Antibody Fv variants against a bacterial plasmid stabilization system protein

Target sequence: MKIVLSNRAIDALTNSPPSTQRAFEKQLRFLAHNLHHPSLRAKKYRETEELWQARVNRNWRFYFKIVGDAYIITDVIAHPK

Starting Fv, numbered sequentially along each chain: VH: QVQLQESGPGLVKPSETLSLTCTVSGFSVGKYQNHWVRQAPGKGLEWLGVIYGGGFAVYNTPFTSRLTISVDTSKNQFSLKLSSVTAADTAVYYCARMGVYDPDHWGQGTLVTVSS VL: EIVLTQSPDFQSVTPKEKVTITCRASQSVGNYLHWYQQKPDQSPKLLIKHASTLESGIPSRFSGSGSGTDFTLTINSLEAEDAATYYCQQISYLPITFGQGTKLEIK

Predicted complex (target, then binder):
């Protein structure tokens, strides 16, 4: 599966800590090979939008849609406690 | 002032590795998107890839097997290595800070010629 | 990947006339479309960001319009110094892509 980063995800990633950027890279490698990798904790977030949520680390999540052969990363968001 | 400057060998032999460094000043390399773009003589602009301070890089599809972009936040530098070069890799190579909402800054460019 | 197609590839223009260059994206890029000017042996210079926002220090004869897939760069009274190659660039999705360029020459 291919990974496509949206503009919002690019901006959020730029403003995230370096450790979050490294964790995100690792999580994207997992996503590209196995949607069900345990570390991702991937789940549908909004059924009507077909939006998925996955884990970056303790404090961050990312969101994506599955379109054809691609995961479209729509957001990277700091996770409130 | 924000500045980016490319450095590295101007001549590389076929099949070897092209290696360039971009030294930045006026901003922290870790806080922005840092890009490599090239332009073959008489041709258009070609995006190679981007890197963030944490070492996360995204490459243009044709280069995924040959290209490595890296960052050294302690030196405020980011670098490009392109392996197995051919004459088709002869180009002016630019480093640039580009962001959707950030001001655009480009290096002056450096010509790299791939020749025996 | 988002393909940007510029038109025309080349144009020879009389000074003080209006020039229009178009850029069409293969899919919507919203307003995340930039215009660059490049003179020989120089780095690209940003003219217009976000489809229509004039960059600081760029003459007001330059303007941009459009959204989604169809974009236009306009030079309202061409000056001799405007002879250059012009590129559109989308920054909505990676990979970042550029149009093939439009070369303007002065008659």
């Amino acid at each position: 599966m291919k990974i496509v980063l949206s503009n919002r995800a690019i901006d959020a990633l730029t403003n995230s800590p370096p450790s979050t950027q490294r964790a995100f890279e690792k999580q994207l490698r997992f996503l590209a090979h196995n949607l069900h990798h345990p570390s991702l904790r991937a789940k549908k977030y909004r059924e009507t939008e077909e939006l998925w949520q996955a884990r970056v680390n303790r404090n961050w999540r990312f969101y994506f849609k599955i379109v054809g052969d691609a995961y479209i990363i729509t957001d990277v968001i700091a996770h409130p406690k | 002032q924000v500045q980016l400057q490319e450095s590295g060998p101007g001549l590389v032999k076929p099949s070897e590795t092209l290696s360039l460094t971009c030294t930045v000043s006026g901003f922290s390399v870790g806080k922005y998107q840092n890009h490599w773009v090239r332009q073959a003589p008489g041709k258009g602009l070609e995006w190679l890839g981007v890197i963030y301070g944490g070492g996360f890089a995204v490459y243009n599809t044709p280069f995924t097997s040959r290209l490595t972009i890296s960052v050294d936040t302690s030196k405020n530098q980011f670098s490009l290595k392109l392996s197995s070069v051919t004459a088709a890799d002869t180009a002016v190579y630019y480093c640039a800070r580009m962001g959707v909402y950030d001001p655009d800054h480009w290096g002056q460019g450096t010509l790299v010629t791939v020749s025996s | 990947e988002i393909v940007l197609t510029q038109s025309p590839d080349f144009q020879s223009v009389t000074p003080k006339e209006k020039v229009t260059i178009t850029c069409r994206a293969s899919q919507s890029v919203g307003n995340y479309l930039h215009w660059y000017q490049q003179k020989p042996d120089q780095s690209p210079k940003l003219l217009i960001k976000h489809a229509s926002t004039l960059e600081s220090g760029i003459p007001s004869r330059f303007s941009g319009s459009g959204s989604g897939t169809d974009f236009t760069l306009t030079i309202n009274s061409l000056e001799a110094e405007d002879a250059a190659t012009y590129y559109c660039q989308q920054i909505s999705y990676l990979p970042i892509t550029f149009g093939q360029g439009t070369k303007l020459e002065i008659k």

Every structure and binding outcome here is a computed prediction, and nothing has been measured.

1. True or false: mutating heavy glycine 54 to aspartate improves on the starting design. False, it is predicted to bind more weakly. The backbone of heavy Gly54 hydrogen bonds to target Gln21, whereas the aspartate candidate cannot be placed reliably. This CDR-H2 position may need glycine's small size or flexibility. The starting design remains the incumbent, the best so far.

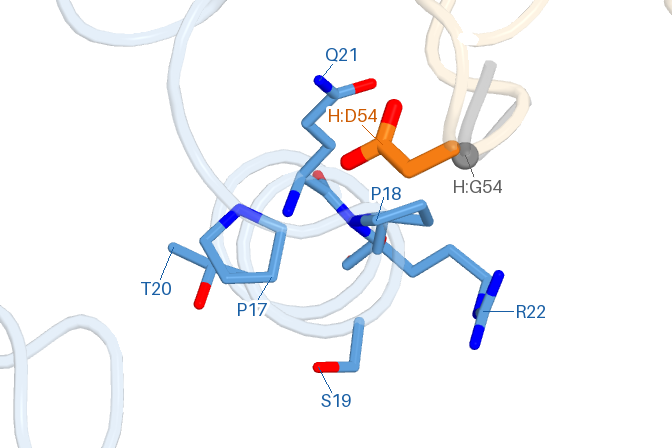
Heavy glycine 54 to aspartate, overlaid on the earlier pose near target Pro18, Gln21 and Arg22, with the old residue gray, the new orange and the target blue. Here and below, any dashes link polar atoms that lie close in one sampled model; the description keeps to bonds found in a majority of the models.

2. In which direction does light serine 92 to aspartate shift predicted affinity? Sharply downward. Light Ser92 makes a backbone-to-backbone hydrogen bond with target Asn7, and the candidate has no dependable binding geometry. Aspartate has the same backbone atoms, so its charge or shape may be disturbing how CDR-L3 presents them.

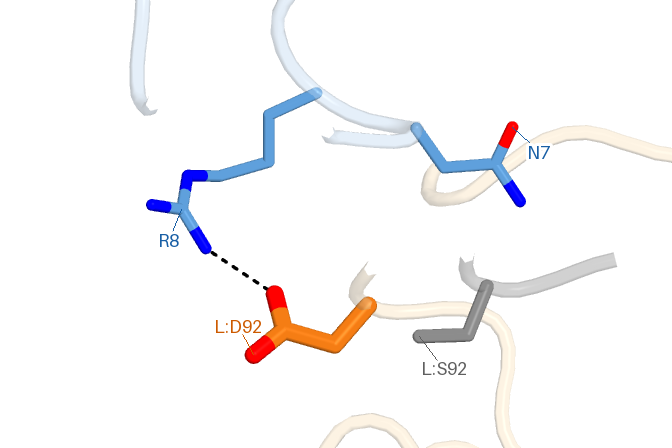
Light serine 92 to aspartate, beside target Asn7 and Arg8.

3. Does heavy glycine 53 to aspartate compromise binding relative to the incumbent? Yes, predicted binding suffers severely. Heavy Gly53 only grazes target Gln21, yet with aspartate no trustworthy complex emerges. So faint a contact cannot explain the loss, which may reflect loop shape or lack of room.

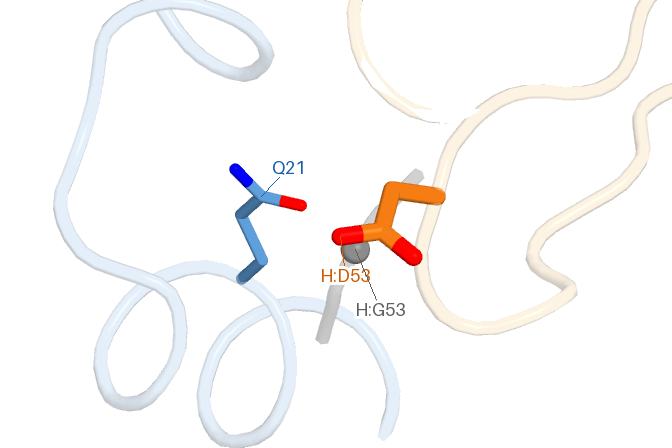
Heavy glycine 53 to aspartate, beside target Gln21.

4. What is the expected affinity change for heavy glutamine 33 to asparagine? A large decrease. Heavy Gln33, in CDR-H1, rests against target Thr14 and hydrogen bonds to it. Asparagine keeps the amide but is one carbon shorter and may not reach, though the candidate's placement is too uncertain to confirm this.

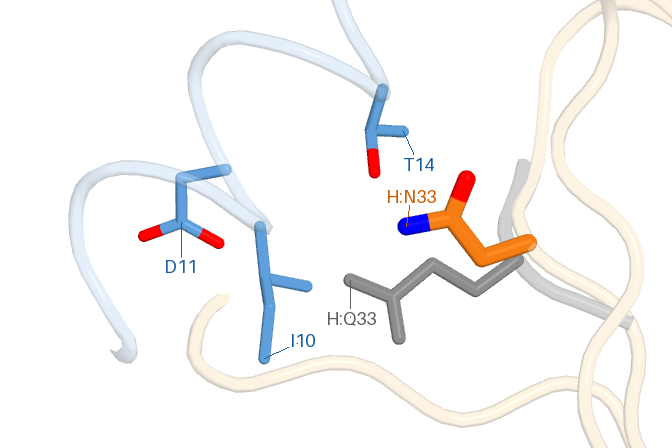
Heavy glutamine 33 to asparagine, overlaid on the earlier pose near target Ile10, Asp11 and Thr14.

5. True or false: heavy tyrosine 52 to leucine would outperform the incumbent. True, predicted binding is far stronger, and this candidate becomes the incumbent. Leucine keeps tyrosine's contacts with target Leu13, Thr14 and Gln21 and adds Ile10. Nearby heavy Phe56 now also reaches target Leu5, Ile10 and Leu28. A compact aliphatic side chain probably lets CDR-H2 settle better against these helices.

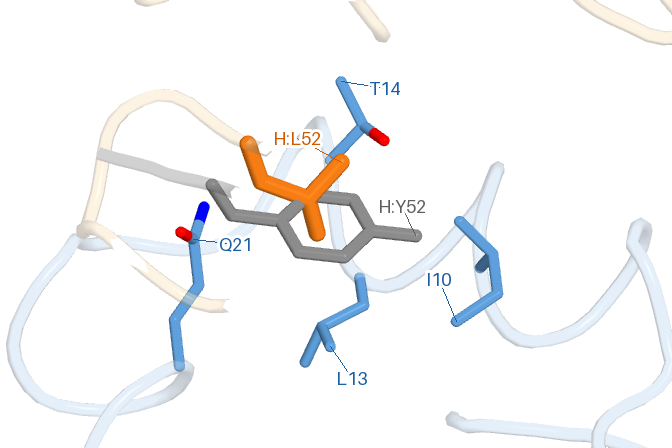
Heavy tyrosine 52 to leucine, among target Ile10, Leu13, Thr14 and Gln21.

6. Which way does affinity move with heavy phenylalanine 56 to isoleucine plus heavy aspartate 102 to glutamate? Steeply downward, by prediction. Heavy Phe56 lies against target Leu5, Ile10, Leu13, Phe24, Glu25 and Leu28, while isoleucine meets only Gln21 and Glu25. Neither acid at heavy 102 holds a lasting target contact. Lost hydrophobic packing is the likelier cause, but this pair alone cannot separate the mutations.

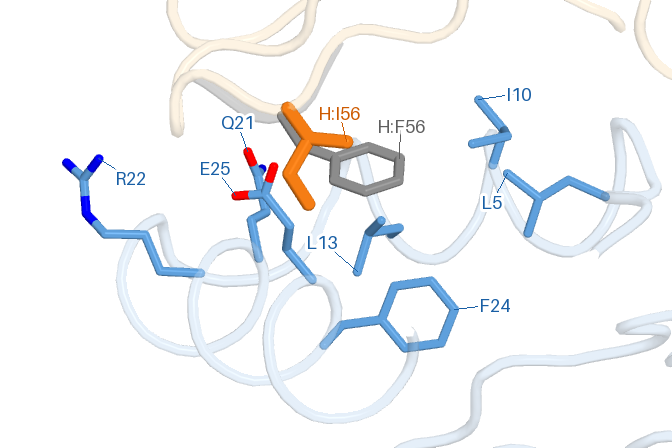
Heavy phenylalanine 56 to isoleucine, near target Leu5, Ile10, Leu13, Gln21, Phe24 and Glu25.

7. Does light isoleucine 91 to leucine compromise binding? No, it is a predicted improvement and is carried forward. Both isomers merely brush target Asn7, so their own contacts do not explain the gain. Light Tyr93 picks up a contact with target Ile72, suggesting that the different branching adjusts how CDR-L3 sits.

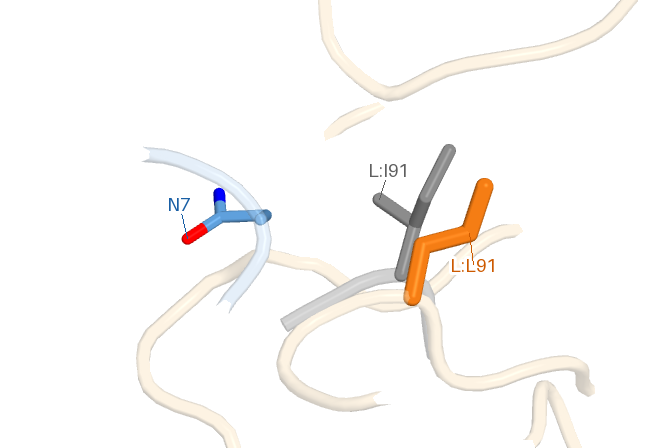
Light isoleucine 91 to leucine, beside target Asn7.

8. What affinity change is expected from heavy phenylalanine 56 to isoleucine alone? A large decrease. Isoleucine touches target Gln21, Arg22 and Glu25, giving up Leu5, Ile10, Leu13, Phe24 and Leu28. Hydrophobicity is apparently not enough, since this shorter, branched side chain misses the nonpolar patch that the ring covers.

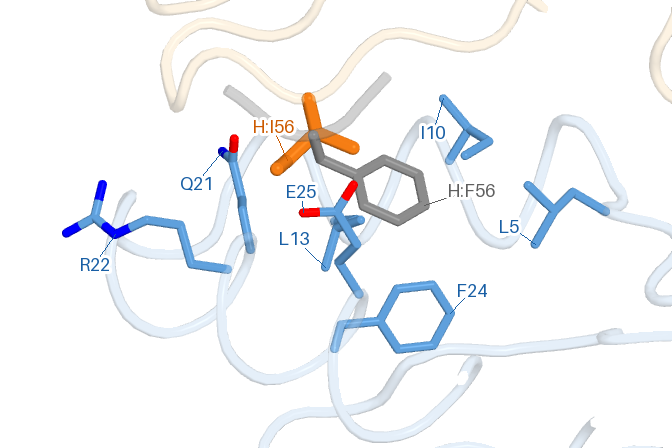
Heavy phenylalanine 56 to isoleucine, near target Leu13, Gln21, Arg22, Phe24 and Glu25.

9. True or false: heavy leucine 52 to valine would outperform the incumbent. False, the two roughly tie in predicted binding, and leucine stays. Of leucine's contacts with target Ile10, Leu13, Thr14 and Gln21, valine retains only Thr14. Being compact and aliphatic may matter more here than making every contact.

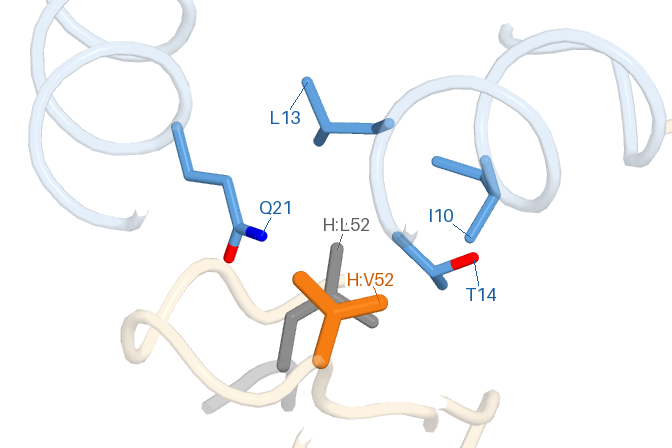
Heavy leucine 52 to valine, among target Ile10, Leu13, Thr14 and Gln21.

10. In which direction does light tyrosine 93 to asparagine shift affinity? Downward, with a large predicted drop. Light Tyr93 spreads over target Val4, Ser6 and Ile72, whereas the asparagine candidate finds no convincing position. A short polar side chain probably cannot cover this largely nonpolar strand surface.

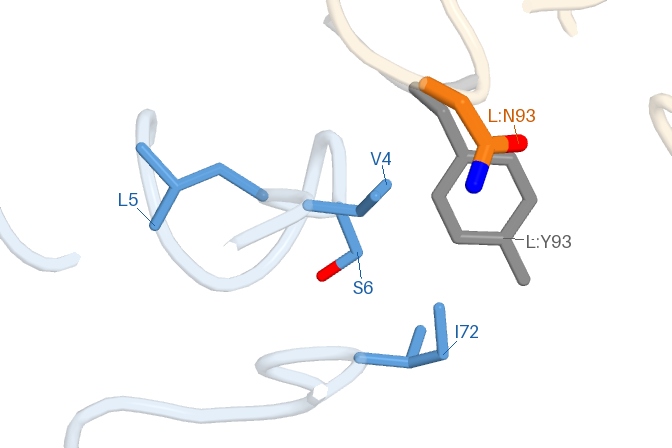
Light tyrosine 93 to asparagine, overlaid on the earlier pose near target Val4, Leu5, Ser6 and Ile72.

11. Do heavy tyrosine 101 to histidine and light tyrosine 93 to lysine together compromise binding? No, they are predicted to roughly match the incumbent, which stays. Heavy His101 replaces packing against target Asp11 with a hydrogen bond. Light Lys93 keeps target Val4, perhaps through its long hydrocarbon stem, but loses Ser6 and Ile72. Heavy Gln33 gains hydrogen bonds to target Asp11 and Thr14, while heavy Leu52 loses target Ile10 and Thr14. The gains and losses may cancel.

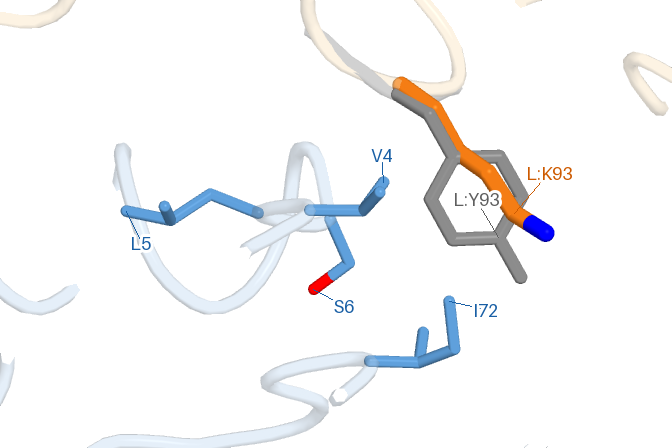
Light tyrosine 93 to lysine, near target Val4, Leu5, Ser6 and Ile72.

12. What is the expected affinity change for heavy phenylalanine 56 to leucine? A decrease. Leucine reaches only target Gln21 and Phe24, leaving most of the ring's hydrophobic patch uncovered. Keeping target Phe24 may be why it costs less than isoleucine does.

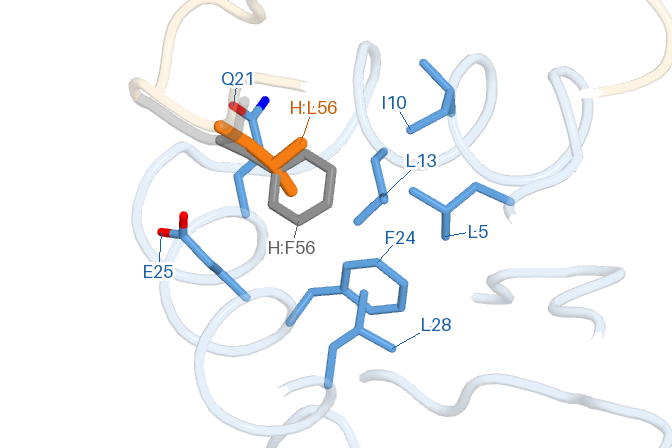
Heavy phenylalanine 56 to leucine, near target Leu5, Ile10, Leu13, Gln21, Phe24 and Leu28.

13. True or false: heavy leucine 52 to histidine would outperform the incumbent. False, its predicted binding is far weaker. Histidine touches target Ile10 and Thr14, hydrogen bonding to Thr14 and the Ile10 backbone, but loses Leu13 and Gln21. Further hydrogen bonds link heavy Gln33 to target Asp11 and the light Leu91 backbone to target Asn7, while heavy Phe56 loses target Leu28. The extra bonds apparently do not repay the cost of fitting a polar ring here.

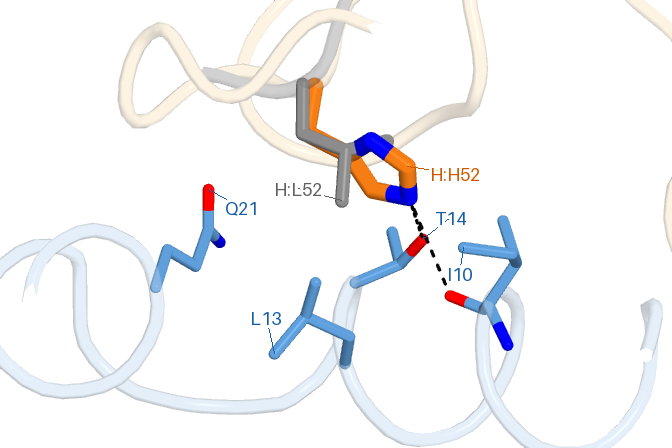
Heavy leucine 52 to histidine, among target Ile10, Leu13, Thr14 and Gln21.

14. Which way does affinity move with heavy tyrosine 101 to threonine plus light leucine 94 to phenylalanine? Upward, by prediction, and both mutations join the incumbent. Light Phe94 keeps leucine's backbone hydrogen bond with target Leu5 and its packing against Leu5 and Ile10, and adds Ser6 and Asn7. Heavy Thr101 scarcely reaches target Asp11, where tyrosine rests. Heavy Gln33 gains a hydrogen bond to target Asp11, as does the light Leu91 backbone to target Asn7. The broader ring plausibly helps, but neither mutation is tested alone.

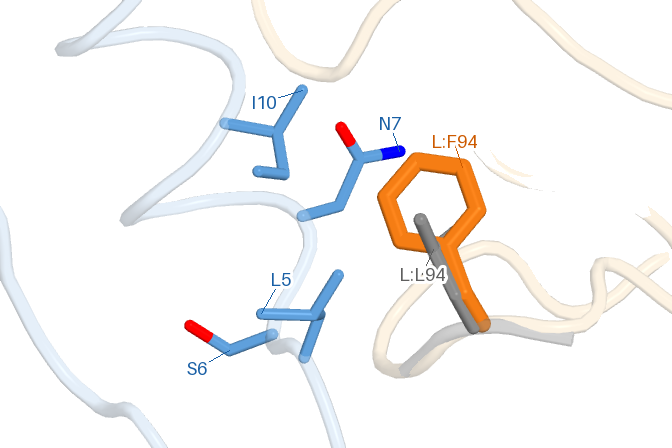
Light leucine 94 to phenylalanine, beside target Leu5, Ser6, Asn7 and Ile10.

15. Does heavy glycine 55 to serine compromise binding? No, predicted binding is about the same, and the incumbent keeps glycine. Either residue only skims target Gln21, so this edge of CDR-H2 seems to have room for a small side chain.

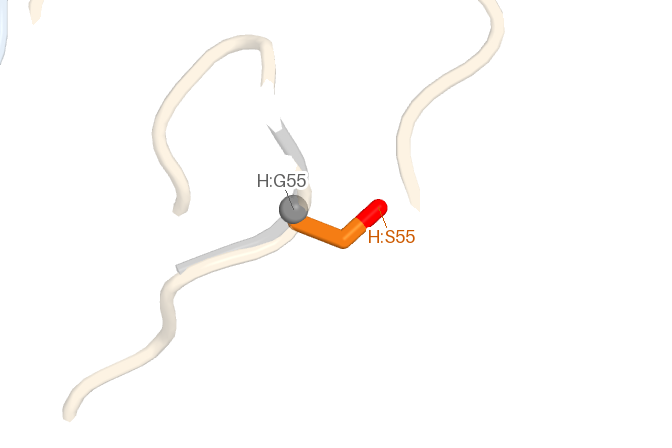
Heavy glycine 55 to serine, with no target residue close enough to be drawn.

16. What affinity change is expected from heavy glycine 54 to tyrosine plus light phenylalanine 94 to lysine? A large decrease. Heavy Tyr54 keeps the backbone bond to target Gln21 and adds packing against Pro18 and Gln21. Light Lys94 retains its backbone bond and its contacts with target Leu5 and Ile10, but loses Ser6 and Asn7. Target Asn7 also loses hydrogen bonds from heavy Gln33 and light Leu91, although heavy Asp102 no longer crowds the like-charged target Asp11. Loop strain or a charge on a nonpolar surface could be responsible, and the pair cannot tell these apart.

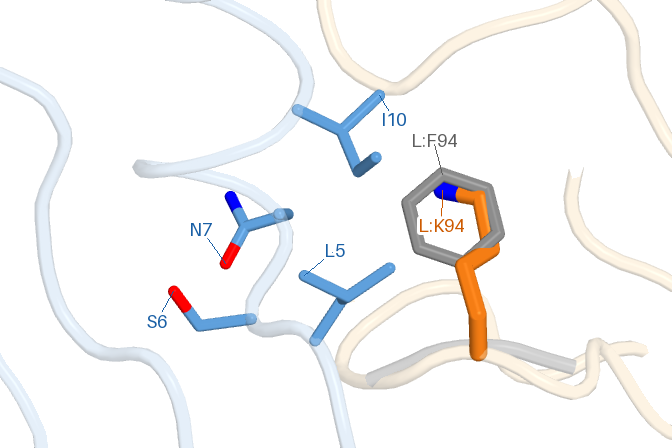
Light phenylalanine 94 to lysine, beside target Leu5, Ser6, Asn7 and Ile10.

The best design overall is candidate 14, predicted to bind far better than the start. It carries heavy Leu52 and Thr101 with light Leu91 and Phe94.

Final sequence: VH: QVQLQESGPGLVKPSETLSLTCTVSGFSVGKYQNHWVRQAPGKGLEWLGVILGGGFAVYNTPFTSRLTISVDTSKNQFSLKLSSVTAADTAVYYCARMGVTDPDHWGQGTLVTVSS VL: EIVLTQSPDFQSVTPKEKVTITCRASQSVGNYLHWYQQKPDQSPKLLIKHASTLESGIPSRFSGSGSGTDFTLTINSLEAEDAATYYCQQLSYFPITFGQGTKLEIK

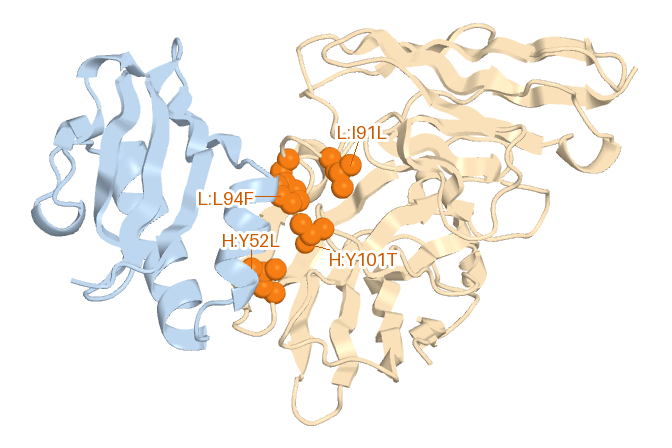
The final complex, with the target pale blue, the binder pale orange and the side chains that differ from the start as orange spheres.

In the heavy chain, the predictions favor phenylalanine at 56 to cover the target's hydrophobic patch, supported by a compact aliphatic residue, leucine or valine, at 52. They also favor glycines at 53 and 54, and glutamine at 33, whose final hydrogen bonds go to target Asn7 and Asp11.

In the light chain, they favor backbone hydrogen bonds from Leu91 and Ser92 to target Asn7, and from position 94 to target Leu5. Light 94 appears to suit a broad nonpolar side chain, and light 93 one long enough to reach target Val4, such as tyrosine.

They disfavor aspartate at heavy 53, heavy 54 or light 92, asparagine at heavy 33 or light 93, polar rings at heavy 52, and aliphatic substitutes at heavy 56. On this surface, extra hydrogen bonds are not predicted to make up for a poorly fitting side chain.